Client: My antibody Fv covers a patch of helices, strands and loops, including the N-terminus, on a putative monooxygenase from Paracoccaceae.

The target: MALTILAQVRAVSGTEDQTRAEMTKLLAPTRAEAGCLFYDFYADNNDPCLFLFFEEWESRAHLEAHLQSPHLQACRAATADLGLTWVVNELSKVE

The starting design: VH: QVQLVESGGGVVQPGRSLRLSCASSGFDFEDYSMHWVRQPPGKGLEWVAFIRSDGDRKYYSDSVKGRFTISRDNSKNTVYLQMNSLRAEDTALYYCARLDAIDDDGTIENYWGQGTLVTVSS VL: EIVLTQSPSSLSASVQDRVTITCRASQVIDGTLAWFQQKPGKAPKLLIYAADKLVSGVPSRFRGSGSGTDFTLTISSLQPEDFATYYCQQKDQYTRTFGGGTKVDIK

Here is the predicted structure of the unmutated complex.
Amino acid sequence: MALTILAQVRAVSGTEDQTRAEMTKLLAPTRAEAGCLFYDFYADNNDPCLFLFFEEWESRAHLEAHLQSPHLQACRAATADLGLTWVVNELSKVE
Amino acid sequence: QVQLVESGGGVVQPGRSLRLSCASSGFDFEDYSMHWVRQPPGKGLEWVAFIRSDGDRKYYSDSVKGRFTISRDNSKNTVYLQMNSLRAEDTALYYCARLDAIDDDGTIENYWGQGTLVTVSS
Amino acid sequence: EIVLTQSPSSLSASVQDRVTITCRASQVIDGTLAWFQQKPGKAPKLLIYAADKLVSGVPSRFRGSGSGTDFTLTISSLQPEDFATYYCQQKDQYTRTFGGGTKVDIK
Repeated sequence: MALTILAQVRAVSGTEDQTRAEMTKLLAPTRAEAGCLFYDFYADNNDPCLFLFFEEWESRAHLEAHLQSPHLQACRAATADLGLTWVVNELSKVE
Repeated sequence: QVQLVESGGGVVQPGRSLRLSCASSGFDFEDYSMHWVRQPPGKGLEWVAFIRSDGDRKYYSDSVKGRFTISRDNSKNTVYLQMNSLRAEDTALYYCARLDAIDDDGTIENYWGQGTLVTVSS
Repeated sequence: EIVLTQSPSSLSASVQDRVTITCRASQVIDGTLAWFQQKPGKAPKLLIYAADKLVSGVPSRFRGSGSGTDFTLTISSLQPEDFATYYCQQKDQYTRTFGGGTKVDIK
């Protein structure tokens, strides 16, 4: 079954440009992964510290491979000291 | 063993309709998106249509949009291609395919059927 | 719509030759390129996905490379079983586009 992911990342004030730059580096390599149906990155129009990923994966196995990817691990390392807060929801369509 | 078996091809006159079926086995069909890809005799591959695992998203190449409808029945492990208003240029071997698949052990595998031939001629 | 242009359209080579096939996209793509092998009377077989990732079980003599608009499939030492037609394929979320194919004949 396809998986729908909404991942919210909140930057600490003053780190939003660095956060945006590091997260943007994920887009090309993630979109190239097997089973990535889409992988889109958004900045909130009202809160400059709030960013969202909207993702769709063909299966859980594909998502699990993504979570172990070198580019995601590199992003974690590059942002380790920024104090980012993540909220990740795995979603089902209601209607 | 993953198997995809297309059926429903044949010879038809222009303007008529055909419905292709692709029966699947050997995997959890409800977890995978499916594609139709066609190949005119002696020519290259042409992507035709996509349907998501739950049937909620469907996309078509410009050459078939408005004439072809992809559908699936997850209870029967089957994907369909309804082809209306057929034209001579629709003559091709039609494959169903599971693209960009990962098996249970994480191995990347891509699966195609043997194809079903559709010939559109007067 | 992205157009993929393969070159050459055909080639002949000897066993153990190095063979290079190119695929050019009409606009920049995000490393979503795949390579397929198709032998006469058979369905296509995936060799390379994500531009440079080798599918499990595919011989290591096959290598994919490239980024942006220019992509290459290389066969480092051509074997008799490698005579086939090769297709590049671009993935754009849900949709796919194939190149026109390159036929490789073994001398």

Consultant: The structures and binding effects here, however plausible, are computed, not measured. Binder residues carry H: or L: for heavy or light chain, target residues have no prefix, and numbering is sequential along each chain.

Client: True or false: H:S53V + H:I102T + L:A50L changes binding very little.

Consultant: False; predicted binding deteriorates sharply. Originally, H:Ser53 in CDR-H2 hydrogen-bonds to Ala2's backbone, H:Ile102 in CDR-H3 rests against Ala61 and His62, and L:Ala50 in CDR-L2 grazes Ala32. This candidate has no reliable placement, perhaps because valine lacks the hydroxyl and threonine offers less nonpolar surface.

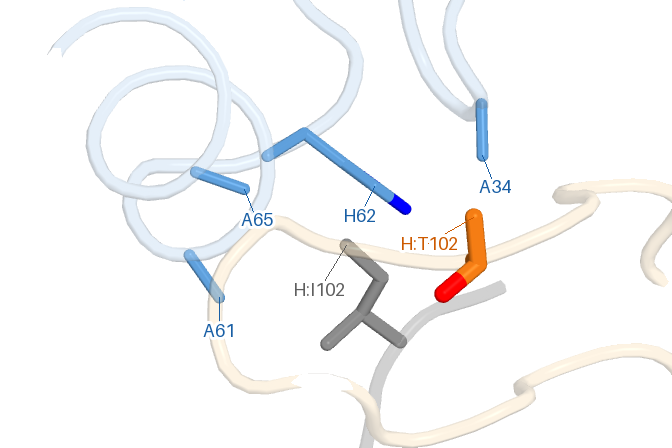
H:I102T overlaid on the earlier pose near Ala61 and His62, with the old side chain gray, the new orange and target residues blue. These views use one predicted model apiece and draw its polar contacts as dashes; some don't hold up in repeat predictions, and the text doesn't count them.

Client: In which direction does H:D31I + L:D30M + L:K91T push binding?

Consultant: Steeply downward, by prediction, leaving the pose uncertain. Beforehand, H:Asp31 in CDR-H1 hydrogen-bonds to Met1, L:Asp30 in CDR-L1 touches Ala28, and L:Lys91 in CDR-L3 bonds to the backbone of Glu33 and Cys36. Threonine probably lacks lysine's reach.

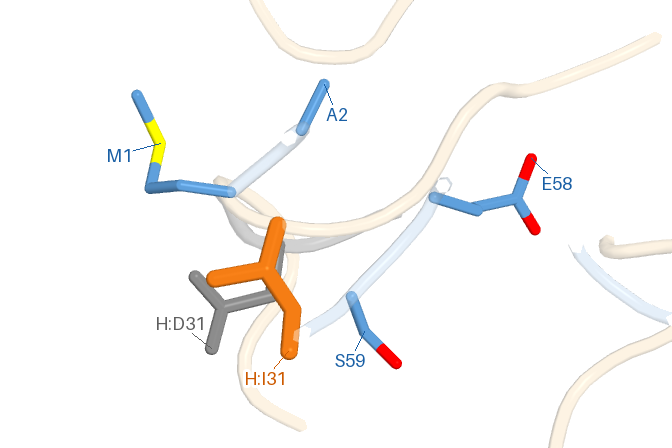
H:D31I overlaid on the earlier pose near Met1 and Ser59.

Client: Is H:L99R + H:D100T + L:Y94R an upgrade or a downgrade?

Consultant: A predicted downgrade. In CDR-H3, H:Arg99 gains a Glu58 salt bridge, but position 100 loses its backbone bond to His62. L:Arg94 trades tyrosine's Leu37 contact and Glu56 hydrogen bond for an Asp40 salt bridge. The new charge pairs apparently cannot repay the losses.

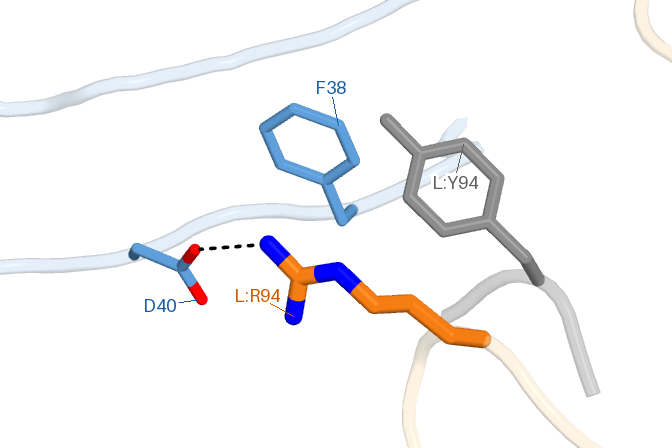
L:Y94R near Phe38 and Asp40, with the old binder overlaid on the new pose.

Client: Does H:S33V + H:R52I bring about stronger binding?

Consultant: Yes, stronger binding is predicted. H:Ser33 in CDR-H1 hydrogen-bonds to Glu58; valine bonds through its backbone and adds packing there. H:Ile52 in CDR-H2 keeps arginine's Ala2 contact but surrenders its Glu56 salt bridge, while neighbours settle against Met1 and His62. Closer packing may explain the gain. This becomes the working design.

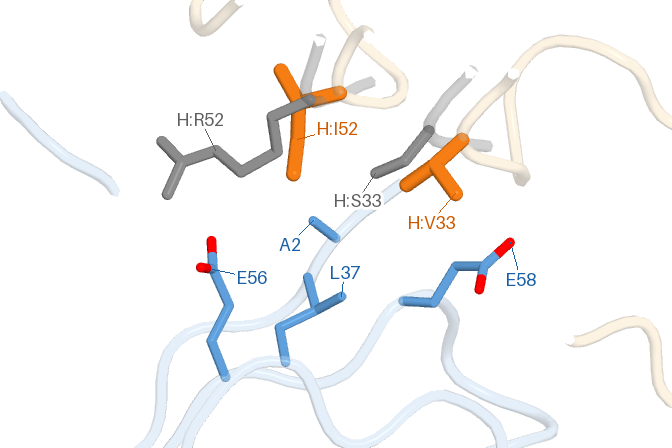
H:S33V + H:R52I beside Ala2, Glu56 and Glu58.

Client: True or false: against that working design, H:F50M + H:I52F + H:I102D changes little.

Consultant: False; modelled binding falls heavily, and no dependable pose emerges. H:Phe50 only brushes Leu37 beforehand. Phenylalanine at H:52 may crowd Ala2, and aspartate may poorly replace isoleucine's nonpolar contact with His62.

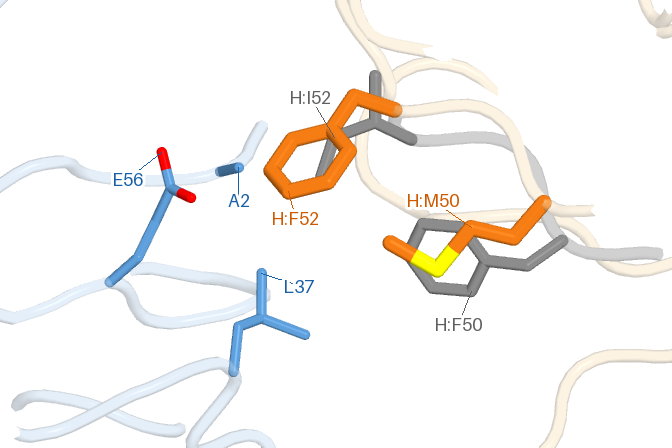
H:F50M + H:I52F near Ala2, Leu37 and Glu56.

Client: Which way does H:I52T + L:A50V + L:K91P move binding?

Consultant: Far downward in the prediction, with no trustworthy placement. The replaced residues contact Ala2, Ala32 and Glu33 respectively. Proline cannot donate lysine's hydrogen bond and may distort CDR-L3.

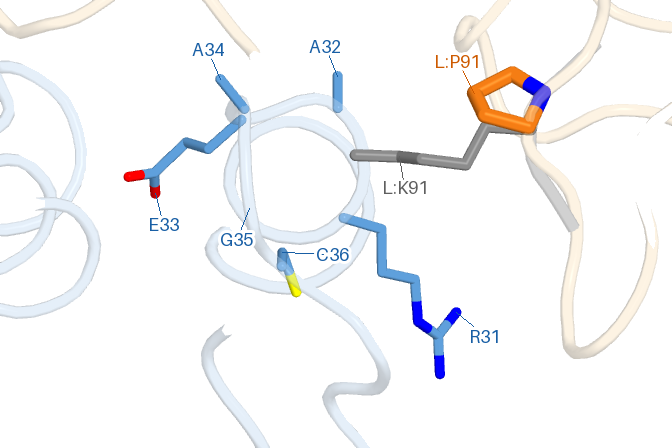
L:K91P overlaid on the earlier pose beside Arg31 through Cys36.

Client: Upgrade or downgrade: H:D31N + L:T32N + L:Y94D?

Consultant: A large computed downgrade. H:Asn31 retains the Met1 bond, and L:Asn32 keeps threonine's Arg31 and Ala32 contacts, adding a hydrogen bond. But L:Asp94 loses Leu37 and Glu56, and contacts with Ala2 and Gly35 disappear elsewhere. Replacing an aromatic ring with an acid near Glu56 is a plausible cause.

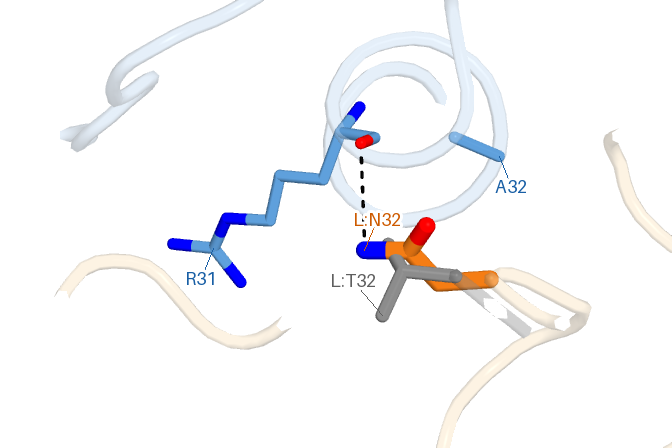
L:T32N beside Arg31 and Ala32.

Client: Does H:Y32H + H:I52R + H:I102L strengthen binding?

Consultant: No; predicted binding roughly matches the working design, which stays. H:His32 exchanges tyrosine's His62 packing for a Glu58 hydrogen bond, H:Arg52 restores the Glu56 salt bridge, and H:Leu102 still meets His62. Gains and losses may cancel.

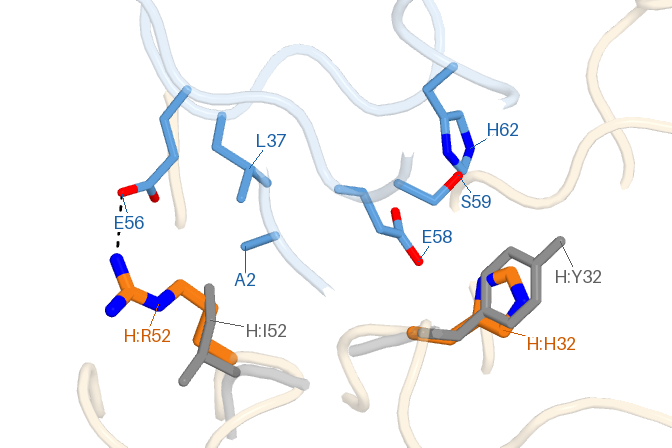
H:Y32H + H:I52R near Glu56, Glu58 and His62.

Client: True or false: H:V33A + H:I102F + H:I108L hardly alters binding.

Consultant: False; expected binding deteriorates greatly. The pose shifts: H:Ala33 scarcely reaches Glu58, while H:102 and H:108 in CDR-H3 leave His62 and Ala34 for Ala32. All remain nonpolar, suggesting that shape matters here.

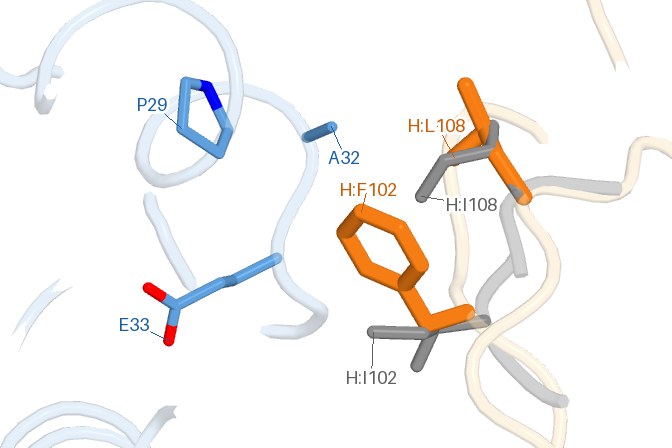
H:I102F + H:I108L near Pro29, Ala32 and Glu33, with the old binder overlaid on the new pose.

Client: Where does H:V33A + H:I108L + L:Y94R push binding?

Consultant: Sharply downward, as modelled, without a credible pose. The mutations may disturb valine's fit against Glu58, isoleucine's against Ala34, and tyrosine's against Leu37 and Glu56; their effects cannot be separated.

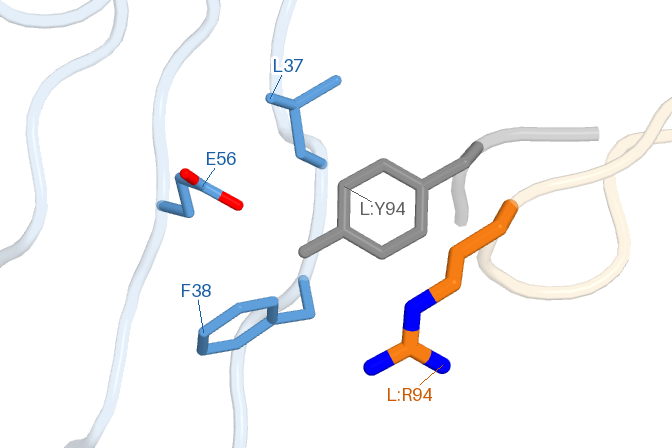
L:Y94R overlaid on the earlier pose near Leu37, Phe38 and Glu56.

Client: Is H:E30N + H:I102M + L:A50M a step up or down?

Consultant: A predicted step down. H:30 still only skims Met1. H:Met102 extends from His62 to Ala61 and Ala65, and L:Met50 from Ala32 to Glu33, though L:Thr32 loses Arg31. These mostly broader contacts do not explain the decline.

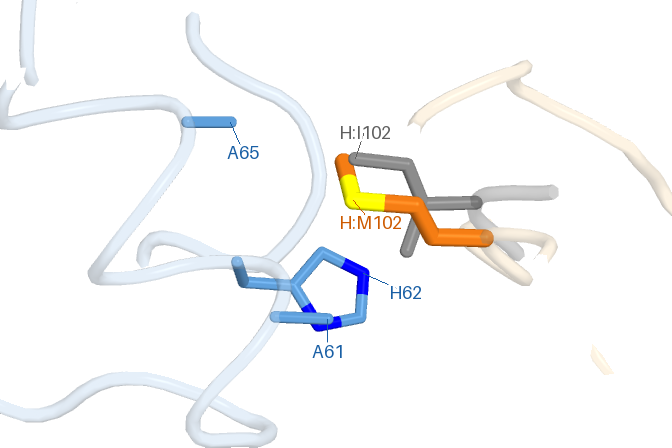
H:I102M beside Ala61, His62 and Ala65.

Client: Does H:I52R + H:S53N + H:D54H yield tighter binding?

Consultant: No, computed binding weakens severely, and the placement is unresolved. In the working design, this CDR-H2 stretch holds Met1 and Ala2. Arginine at H:52 is tolerated in other designs, so suspicion falls on the bulkier neighbours or the combination.

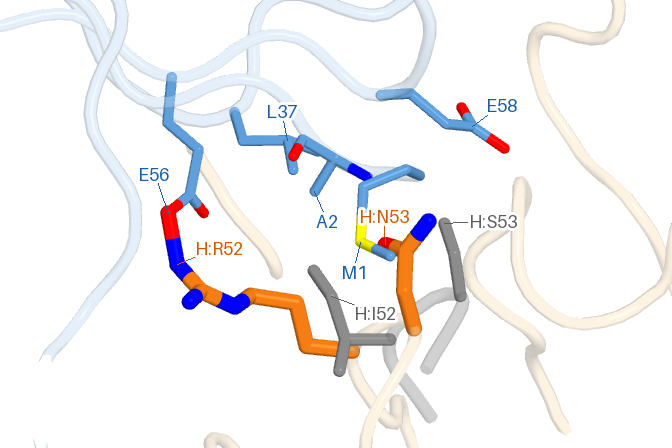
H:I52R + H:S53N near Met1, Ala2 and Glu56.

Client: True or false: H:I102T + H:I108V leaves binding much the same.

Consultant: False; predicted binding drops a long way, with no convincing pose. The isoleucines lie against His62 and Ala34, and smaller side chains probably cover them less well.

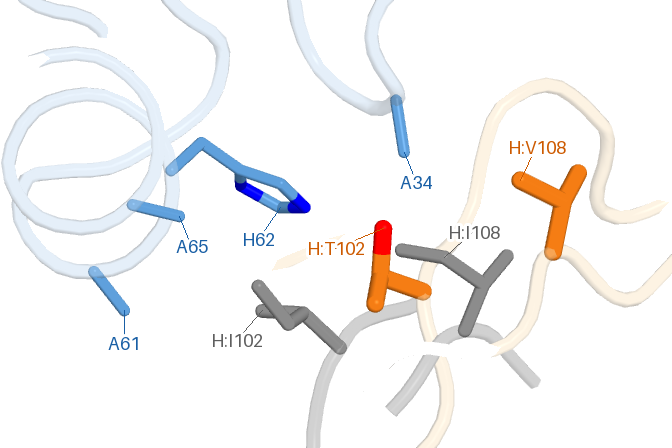
H:I102T + H:I108V overlaid on the earlier pose near Ala34 and His62.

Client: In which direction does L:G31I + L:K91Y + L:T95S take binding?

Consultant: Upward, by prediction. Where glycine hardly reaches Ala32, L:Ile31 in CDR-L1 covers Ala28 and Ala32, small helical residues suited to a nonpolar partner. L:Tyr91 swaps lysine's Glu33 backbone bond for one to Ala32 and leans against it. L:95 makes no lasting contact either way. Better helix coverage may outweigh lost heavy-chain contacts, including Gly35. This candidate becomes the working design.

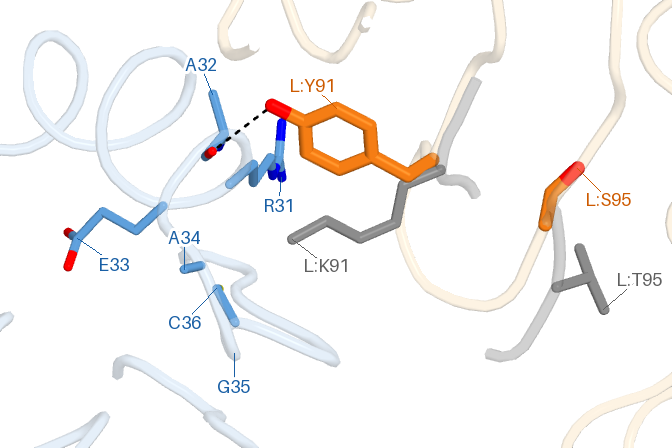
L:K91Y + L:T95S with Arg31 through Cys36.

Client: Is H:T107K + L:Y91K + L:Q93R an upgrade or a downgrade?

Consultant: A predicted upgrade, and it is carried forward. L:Arg93 in CDR-L3 replaces glutamine's contacts with Phe38, Tyr39 and Asp40 with an Asp40 salt bridge. The restored L:Lys91 bonds to the backbone of Arg31 and Glu33, still touching Ala32. H:107 has no stable contact before or after, but H:Asp100 regains Gly35 and escapes the like charge of Glu58. No single mutation can claim the credit.

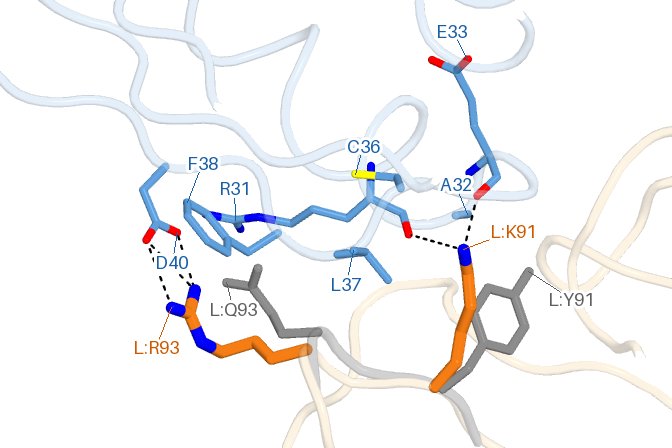
L:Y91K + L:Q93R near Arg31, Glu33 and Asp40.

Client: Which design is best overall?

Consultant: That one, predicted to bind far better than the start, with a confidently modelled interface. It carries H:S33V + H:R52I + H:T107K + L:G31I + L:Q93R + L:T95S.

Its sequences: VH: QVQLVESGGGVVQPGRSLRLSCASSGFDFEDYVMHWVRQPPGKGLEWVAFIISDGDRKYYSDSVKGRFTISRDNSKNTVYLQMNSLRAEDTALYYCARLDAIDDDGKIENYWGQGTLVTVSS VL: EIVLTQSPSSLSASVQDRVTITCRASQVIDITLAWFQQKPGKAPKLLIYAADKLVSGVPSRFRGSGSGTDFTLTISSLQPEDFATYYCQQKDRYSRTFGGGTKVDIK

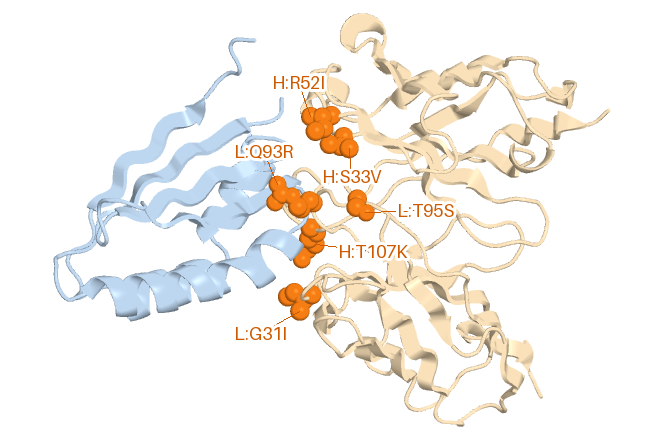
The whole final complex, target pale blue and binder pale orange, with side chains that differ from the start as orange spheres.

Client: What does this target want from a binder?

Consultant: The predictions favor well-fitted nonpolar side chains: H:Val33 against Glu58, H:Ile102 against His62, H:Ile108 against Ala34, and L:Ile31 over Ala28 and Ala32. H:52 accepts isoleucine or arginine. Around these, they favor hydrogen-bond donors for exposed backbone, H:Ser53 at Ala2 and L:Lys91 at Arg31 and Glu33, and partners for the acids: H:Arg57 and L:Tyr94 for Glu56, L:Arg93 for Asp40.

They disfavor candidates that put a charge at L:94, shrink or reshape H:108, make H:102 polar or aromatic, enlarge H:53 or L:50, or place threonine or proline at L:91. Because the mutations come in groups, each preference is an inference, and extra contacts alone do not ensure better predicted binding.